# Designing a minibinder against a Cellvibrio DUF6586 protein

The surface this binder covers is mostly helical. It is formed by a stretch near the target's N-terminus and another near its C-terminus, and it mixes nonpolar side chains with amides and charged groups. The target is a DUF6586 family protein from Cellvibrio, possibly a single domain of it, and the binder is a helical miniprotein of 72 residues.

Target sequence: MAVNHLPLVNQKMAFANAILQRLDISDSELSSKQKLEQQALKDAVIFHLITALHFYLREIAENCRIKNLIQINSIEDLMGALSQADRASSEAEELSNLSQTADSWLSYLLQYQNQLLKSPEKPKEKKSFGQDNLIELVEVFESDINNCPELTTQLLTSWFDSFRALIMRQRETSAEF

Starting binder: SMSVYEKLFDGLMKYIQALLDAPASDEEKILKAGIDFFKEIKKKTKDERAKADAEAYIRDFELLLEQAKANQ

Folding the sequences together gives this model.
């Protein structure tokens, strides 16, 4: 029996929100330890938003009566399943278009999802031992992150708000009598 | 006006945050208030997806309430 994914989407969004409430919005005067802790919390927000998106794709598929929901793990999977069933979803089309729009919150979220799954490059040959380990860590990931904006609390809050607004609008439209 | 989906989501965020911020002595009261909130939405809505959403939160909060009482 299929699981109702709507509550799971809301739960993951609520977890992202709870973490956002713990992030420091204002001060760049953080210690190196505090910066590391803030980065870990920001990664957790990304994880919950990605998980919420994952469940939301299945929520859309449920509404379109697609049967094999556990095979839907990407927007491409959803679009493929709809095509196979000879069905259309304006919700899915909007997500697909948004994901292909440069500089959209969804395109950046998907880029971070890909980066989280990617094996790190080998460290560069060392020339100066006095260099900060945090700087070396950033350089290891730099080639794949250069096309993305810096992960600030403000940016993540804007992505959360955009995703919430999209979800609520699409749910209301699909619920019409 | 707020859709039923917005009411359910905003309520979930409100009660989760309240549980996270409150001392243990307030947990049972907050859980009961959340259950009542979601039961009222479930009763009033004609939307089957919104009913299923509310029922999931009622079930989760009832489980947490049982656990809080059992740990006394």
């Amino acid at each position: 029996m299929a699981v109702n994914h709507l509550p799971l989407v809301n739960q993951k969004m609520a977890f992202a929100n709870a973490i956002l409430q713990r992030l420091d919005i204002s001060d760049s005067e953080l210690s190196s330890k505090q910066k590391l802790e803030q980065q870990a919390l920001k990664d957790a927000v990304i994880f919950h938003l990605i998980t919420a998106l994952h469940f939301y794709l299945r929520e859309i598929a449920e509404n379109c009566r697609i049967k094999n929901l556990i095979q839907i793990n990407s927007i491409e999977d959803l679009m493929g399943a709809l095509s196979q069933a000879d069905r259309a979803s304006s919700e899915a089309e909007e997500l697909s278009n948004l994901s292909q729009t440069a500089d959209s919150w969804l395109s950046y979220l998907l880029q971070y999802q890909n980066q989280l799954l990617k094996s790190p490059e080998k460290p560069k040959e060392k020339k100066s031992f006095g260099q900060d380990n945090l700087i070396e860590l950033v350089e290891v990931f730099e080639s794949d992150i250069n096309n993305c904006p810096e992960l600030t609390t403000q940016l993540l809050t804007s992505w959360f708000d955009s995703f919430r607004a999209l979800i609520m609008r699409q749910r209301e439209t699909s619920a019409e009598f | 006006s707020m859709s039923v989906y917005e009411k359910l989501f905003d309520g979930l965020m409100k009660y989760i945050q309240a549980l996270l911020d409150a001392p243990a002595s307030d947990e049972e009261k907050i859980l009961k208030a959340g259950i009542d909130f979601f039961k009222e939405i479930k009763k009033k809505t004609k939307d089957e997806r919104a009913k299923a959403d509310a029922e999931a939160y009622i079930r989760d909060f009832e489980l947490l309430l049982e656990q809080a009482k059992a740990n006394q």

The binder's helix 1 lies across both stretches, touching target residues from Leu6 to Gln21 and from Phe160 to Ala175. Its helix 3 meets the target's Leu6, Pro7 and Asn10 and reaches Glu59 and Ser174.

All structures and changes in binding described here are computed by a model that evaluates predicted interfaces, and none is measured. Each mutant is built from the current lead, the best design so far, and compared with it. Substitutions always refer to the binder.

## 1. Mutant L12F

The binder's Leu12, in helix 1, rests against the target's Asn10 and Ala14. Replacing it with phenylalanine is predicted to be harmless but no real gain, so the starting design remains the current lead. The ring keeps both contacts and also reaches the target's Gln11. There seems to be room for a larger hydrophobic group, though little reward for filling it.

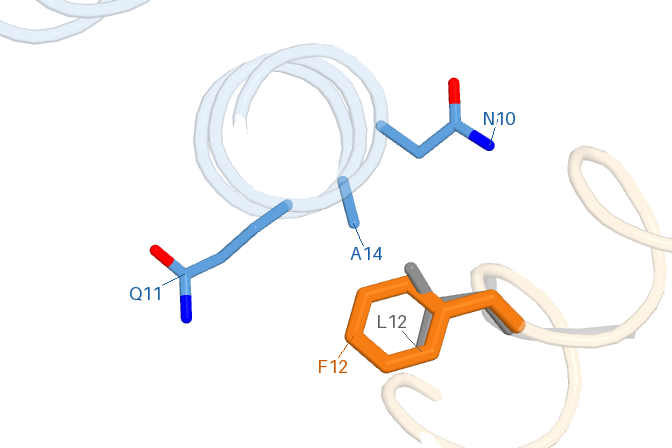
L12F, with the old side chain in gray, the new one in orange, and the target's Asn10, Gln11 and Ala14 in blue. Dashes in these pictures mark polar contacts in a single prediction; the text follows the consensus of the predictions, so the two can differ.

## 2. Mutant D53E

In helix 3, the binder's Asp53 touches the target's Leu6 and hydrogen-bonds to its Asn10. With glutamate here, predicted affinity falls sharply, and the substitution is dropped.

Glu53 keeps both interactions and adds a contact with the target's Pro7, while the binder's Tyr5 loses touch with the target's Glu172. These changes hardly explain so large a penalty. Possibly the extra methylene can preserve the hydrogen bond only by straining the fit.

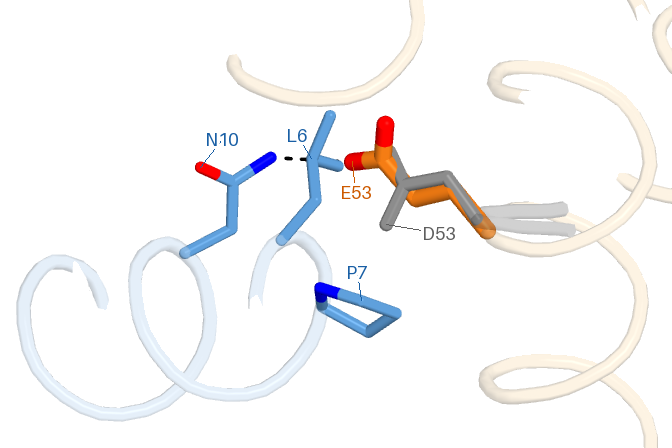
D53E beside the target's Leu6, Pro7 and Asn10.

## 3. Mutant D53I

Isoleucine now replaces the same aspartate, the binder's link to the target's Leu6 and Asn10. The predicted effect is strongly negative, and the current lead stands. The model cannot place this mutant reliably, so its contacts are unknown. Isoleucine is branched and cannot hydrogen-bond through its side chain, which suggests that this site needs a compact polar group.

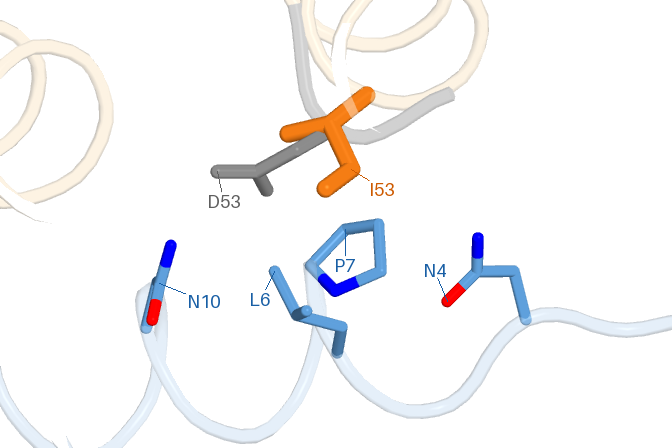
D53I with the target's Asn4, Leu6, Pro7 and Asn10.

## 4. Mutant I16Y/D53Q

The binder's Ile16, in helix 1, only grazes the target's Ala14. It becomes tyrosine, while Asp53, the hydrogen-bond partner of the target's Asn10, becomes glutamine. The pair scores far below the current lead and is discarded.

No dependable binding arrangement emerges, and the two effects cannot be separated. Glutamine is as long as glutamate, so the result is consistent with a need for a short residue at position 53, but the bulky tyrosine could also contribute.

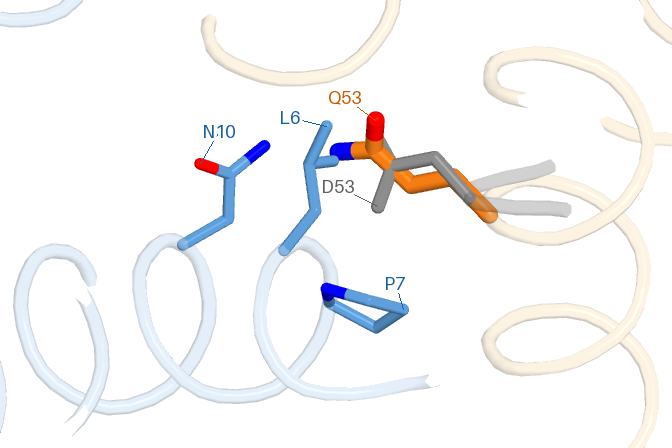
D53Q, one of the two substitutions, near the target's Leu6, Pro7 and Asn10.

## 5. Mutant F9Y/D53I

The binder's Phe9 sits in the middle of the interface, among the target's Asn10, Met13, Phe160, Arg164 and Met168. Here it gains a hydroxyl, and isoleucine again replaces Asp53 beside the target's Leu6 and Asn10. The combination is computed to be highly unfavorable and is not kept.

The mutant's position on the target is uncertain. Because D53I alone causes a large predicted loss, we learn little about tyrosine at position 9.

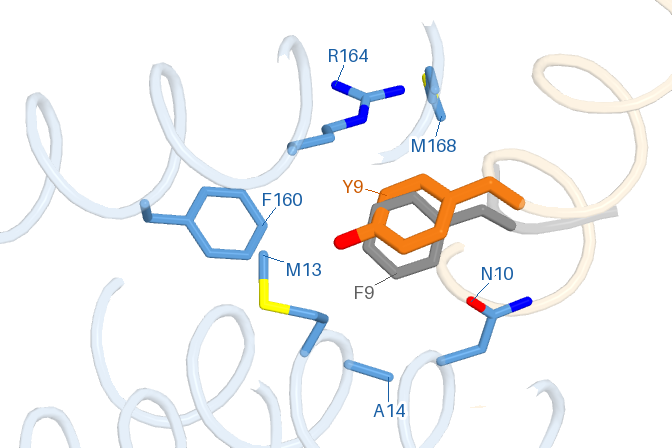
F9Y among the target's Asn10, Met13, Ala14, Phe160, Arg164 and Met168.

## 6. Mutant Y5L/F9Q

The binder's Tyr5 lies one helical turn from Phe9 and contacts the target's Leu6, Arg171, Glu172 and Ala175. It becomes leucine, and Phe9, beside the target's Met13, Phe160 and Met168, becomes glutamine. Together they are predicted to be very harmful, so neither is retained.

The model finds no convincing complex. Removing both rings probably costs much of the packing, and glutamine would bring a polar amide into largely nonpolar surroundings.

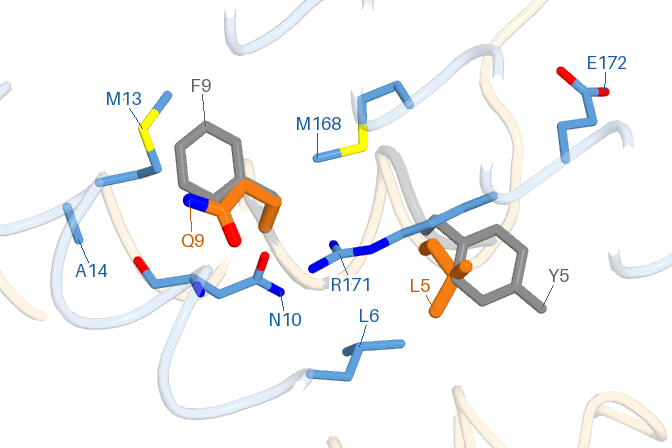
Y5L/F9Q laid onto the earlier design's pose, with the target's Leu6, Asn10, Met13, Ala14, Met168, Arg171 and Glu172.

## 7. Mutant Y5L/F9V

Leucine again replaces Tyr5 next to the target's Leu6 and Arg171, while valine takes Phe9's place by the target's methionines and Phe160. Predicted affinity falls steeply, leaving the current lead unchanged.

This mutant also lacks a trustworthy placement. Both replacements are hydrophobic, so nonpolar character alone appears insufficient. Size and ring shape probably matter, although neither position is tested separately here.

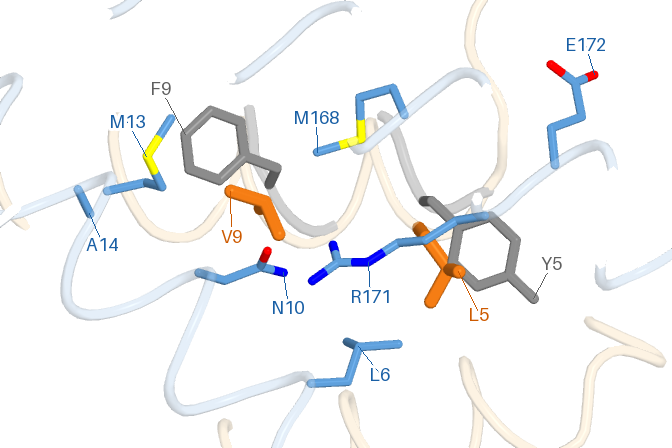
Y5L/F9V overlaid on the earlier design's pose, alongside the target's Leu6, Asn10, Met13, Ala14, Met168, Arg171 and Glu172.

## 8. Mutant D10N

In helix 1, the binder's Asp10 forms a salt bridge with the target's Arg164. The asparagine mutant scores about level with the current lead and does not replace it.

A hydrogen bond to Arg164 takes over from the salt bridge, and the binder's Phe9 gains contact with the target's Ala14. The charge at position 10 seems dispensable, perhaps because the binder's Glu6 also pairs with that arginine.

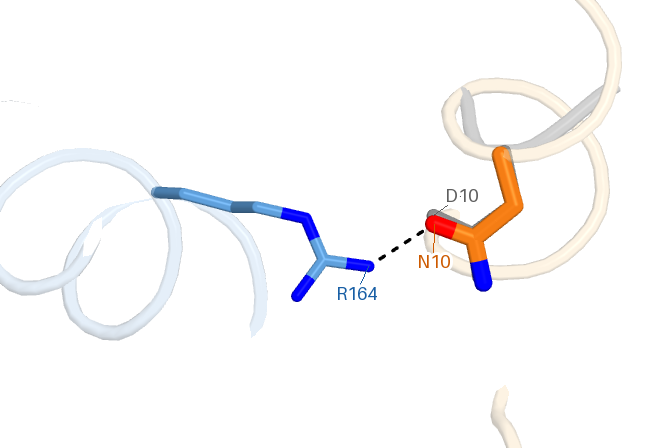
D10N next to the target's Arg164.

## 9. Mutant D10E

Glutamate lengthens the binder's Asp10, the salt-bridge partner of the target's Arg164, while preserving its charge. This is computed to be strongly unfavorable, and aspartate stays. No reliable structure of the complex is available to explain the loss. Since asparagine is tolerated, the likely inference is that length matters more than charge here.

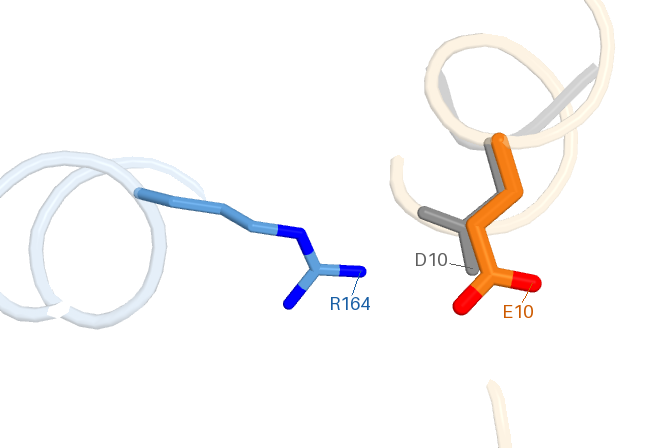
D10E placed on the earlier design's pose, with the target's Arg164.

## 10. Mutant M13Y/A52Q

The binder's Met13 lies against the target's Ala14 and Asn17, and its Ala52, in helix 3, brushes the target's Asn4. They become tyrosine and glutamine, respectively. The predicted effect is large and negative, so both are set aside.

The model cannot settle on how this mutant docks. A rigid ring may fit poorly where flexible methionine sits, or glutamine may crowd the space around alanine. Either could be responsible.

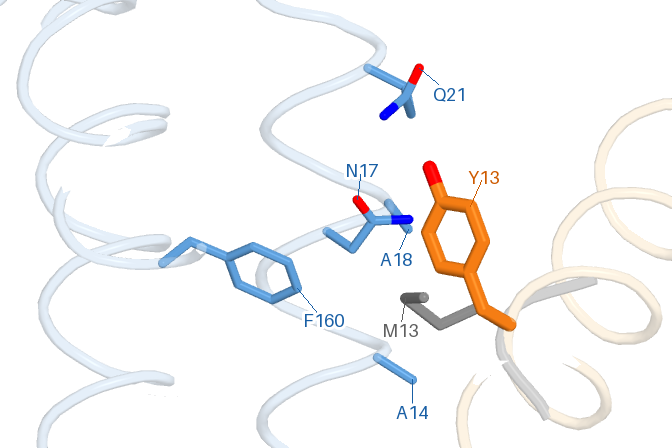
M13Y superimposed on the earlier design's pose, near the target's Ala14, Asn17, Ala18, Gln21 and Phe160.

## 11. Mutant Y5H

Histidine replaces the binder's Tyr5, whose ring spans the target's Leu6, Arg171, Glu172 and Ala175. The mutant scores below the current lead and is not carried forward. His5 makes only glancing contact with the target's Leu6 and Met168. Its smaller, more polar ring apparently cannot cover the surface that tyrosine does.

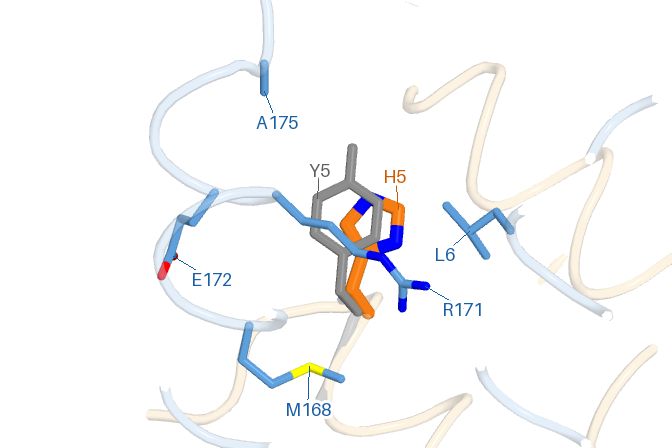
Y5H with the target's Leu6, Met168, Arg171, Glu172 and Ala175.

## 12. Mutant R49E

The binder's Arg49, in helix 3, forms a salt bridge with the target's Glu59 and a hydrogen bond with Ser174, but also sits near the target's positively charged Arg171. Reversing its charge is predicted to be severely harmful, and arginine is retained.

The resulting complex is too uncertain to inspect. Glutamate might suit Arg171, but it would probably repel Glu59, and it lacks arginine's reach and hydrogen-bond donors.

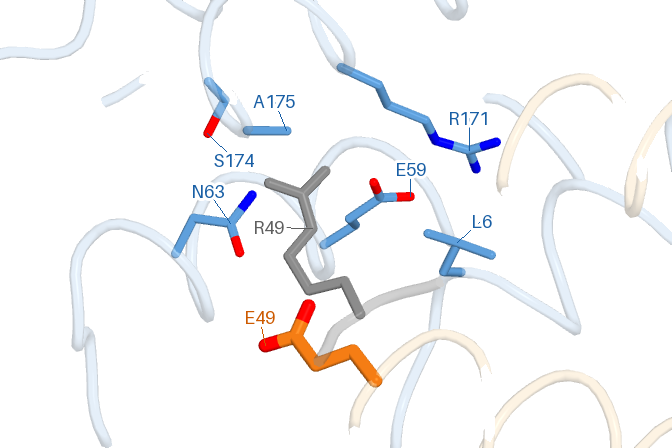
R49E amid the target's Leu6, Glu59, Asn63, Arg171, Ser174 and Ala175.

## 13. Mutant E55D

The binder's Glu55, in helix 3, has no consistent contact with the target. Shortening it to aspartate is predicted to be helpful, and this mutant becomes the current lead.

Asp55 makes no consistent contact either. Instead, the binder's Arg49 gains a hydrogen bond to the backbone of the target's Arg171, while losing both its salt bridge with Glu59 and its close approach to Arg171's positive charge. Reduced repulsion may contribute, but the contacts do not show how position 55 would bring this about.

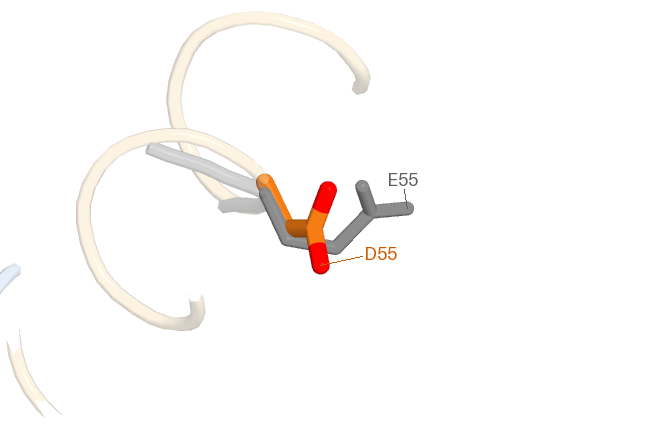
E55D, with no target residue close enough to be drawn.

## 14. Mutant P23D

The binder's Pro23 lies in a loop after helix 1, without any lasting contact with the target. With aspartate there, the mutant scores far below the current lead, which keeps E55D and its proline.

The model gives no credible docked structure, and direct contacts offer no explanation. Proline restricts the backbone, so it may help hold the loop, and with it the helices, in position.

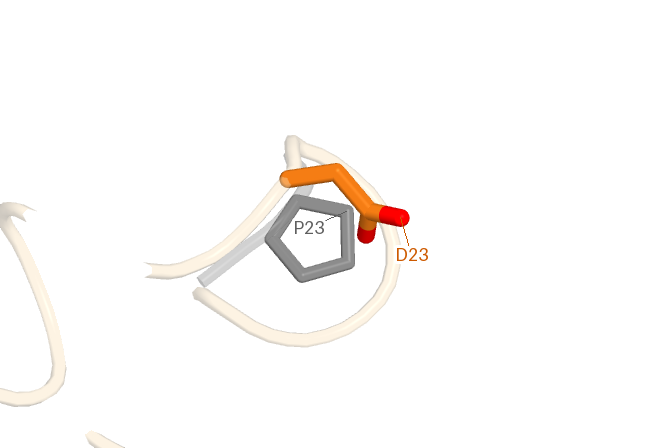
P23D laid onto the earlier design's pose, with no target residue near enough to show.

## 15. Mutant Y5W/I16Q

Tryptophan replaces the binder's Tyr5 against the target's Leu6, Arg171, Glu172 and Ala175, and glutamine replaces Ile16 at the edge of the target's Ala14. Predicted affinity rises, and both substitutions join E55D in the current lead.

Trp5 contacts Leu6, Arg171 and Glu172 but not Ala175, while Gln16 still only skims Ala14. The binder's Arg49 loses its hydrogen bond to the Arg171 backbone and is again paired with Glu59. The broad indole may cover its patch better, and glutamine may suit a peripheral site, but neither can be credited alone.

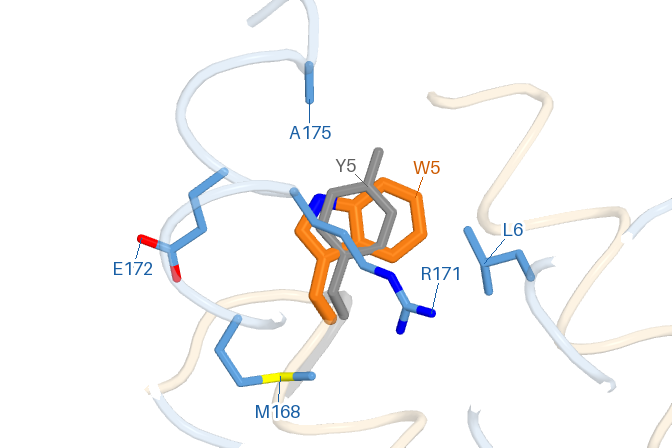
Y5W beside the target's Leu6, Met168, Arg171, Glu172 and Ala175.

## The final design

The best design overall is Y5W/I16Q/E55D. It scores far above the starting binder, and its interface is predicted with confidence.

Final binder: SMSVWEKLFDGLMKYQQALLDAPASDEEKILKAGIDFFKEIKKKTKDERAKADADAYIRDFELLLEQAKANQ

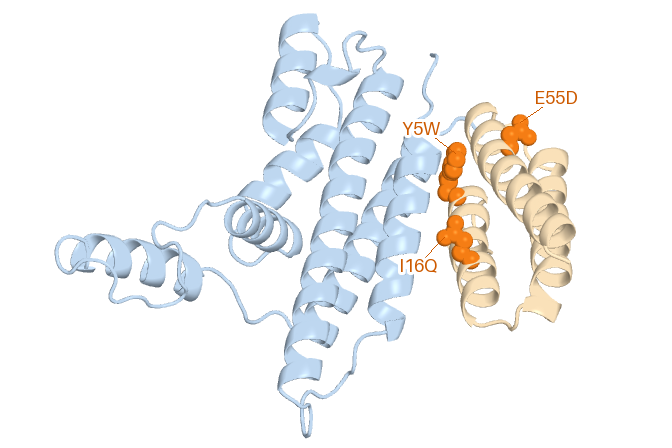
The whole final complex, with the target in pale blue, the binder in pale orange, and the side chains that differ from the start as orange spheres.

## What this target wants from a binder

The predictions favor large aromatic side chains on helix 1: tryptophan or tyrosine at binder position 5, against the target's Leu6, Arg171 and Glu172, and phenylalanine at position 9, by the target's Met13, Phe160 and Met168. Position 12 accepts leucine or phenylalanine. The binder's Met13, Gln17, Ala56 and Tyr57 extend the interface, though none is varied alone.

Among the polar contacts, the predictions favor aspartate at position 53 for the target's Asn10, and aspartate or asparagine at position 10, alongside Glu6, for the target's Arg164. Arginine at position 49 suits the target's Glu59 and Ser174. Away from direct contact, Pro23 and Asp55 are preferred, and Gln16 is supported only together with Trp5.

The predictions argue against lengthening Asp10 or Asp53, putting isoleucine at position 53, shrinking the ring at position 5, removing both aromatic rings, reversing the charge of Arg49, or exchanging Pro23 for aspartate.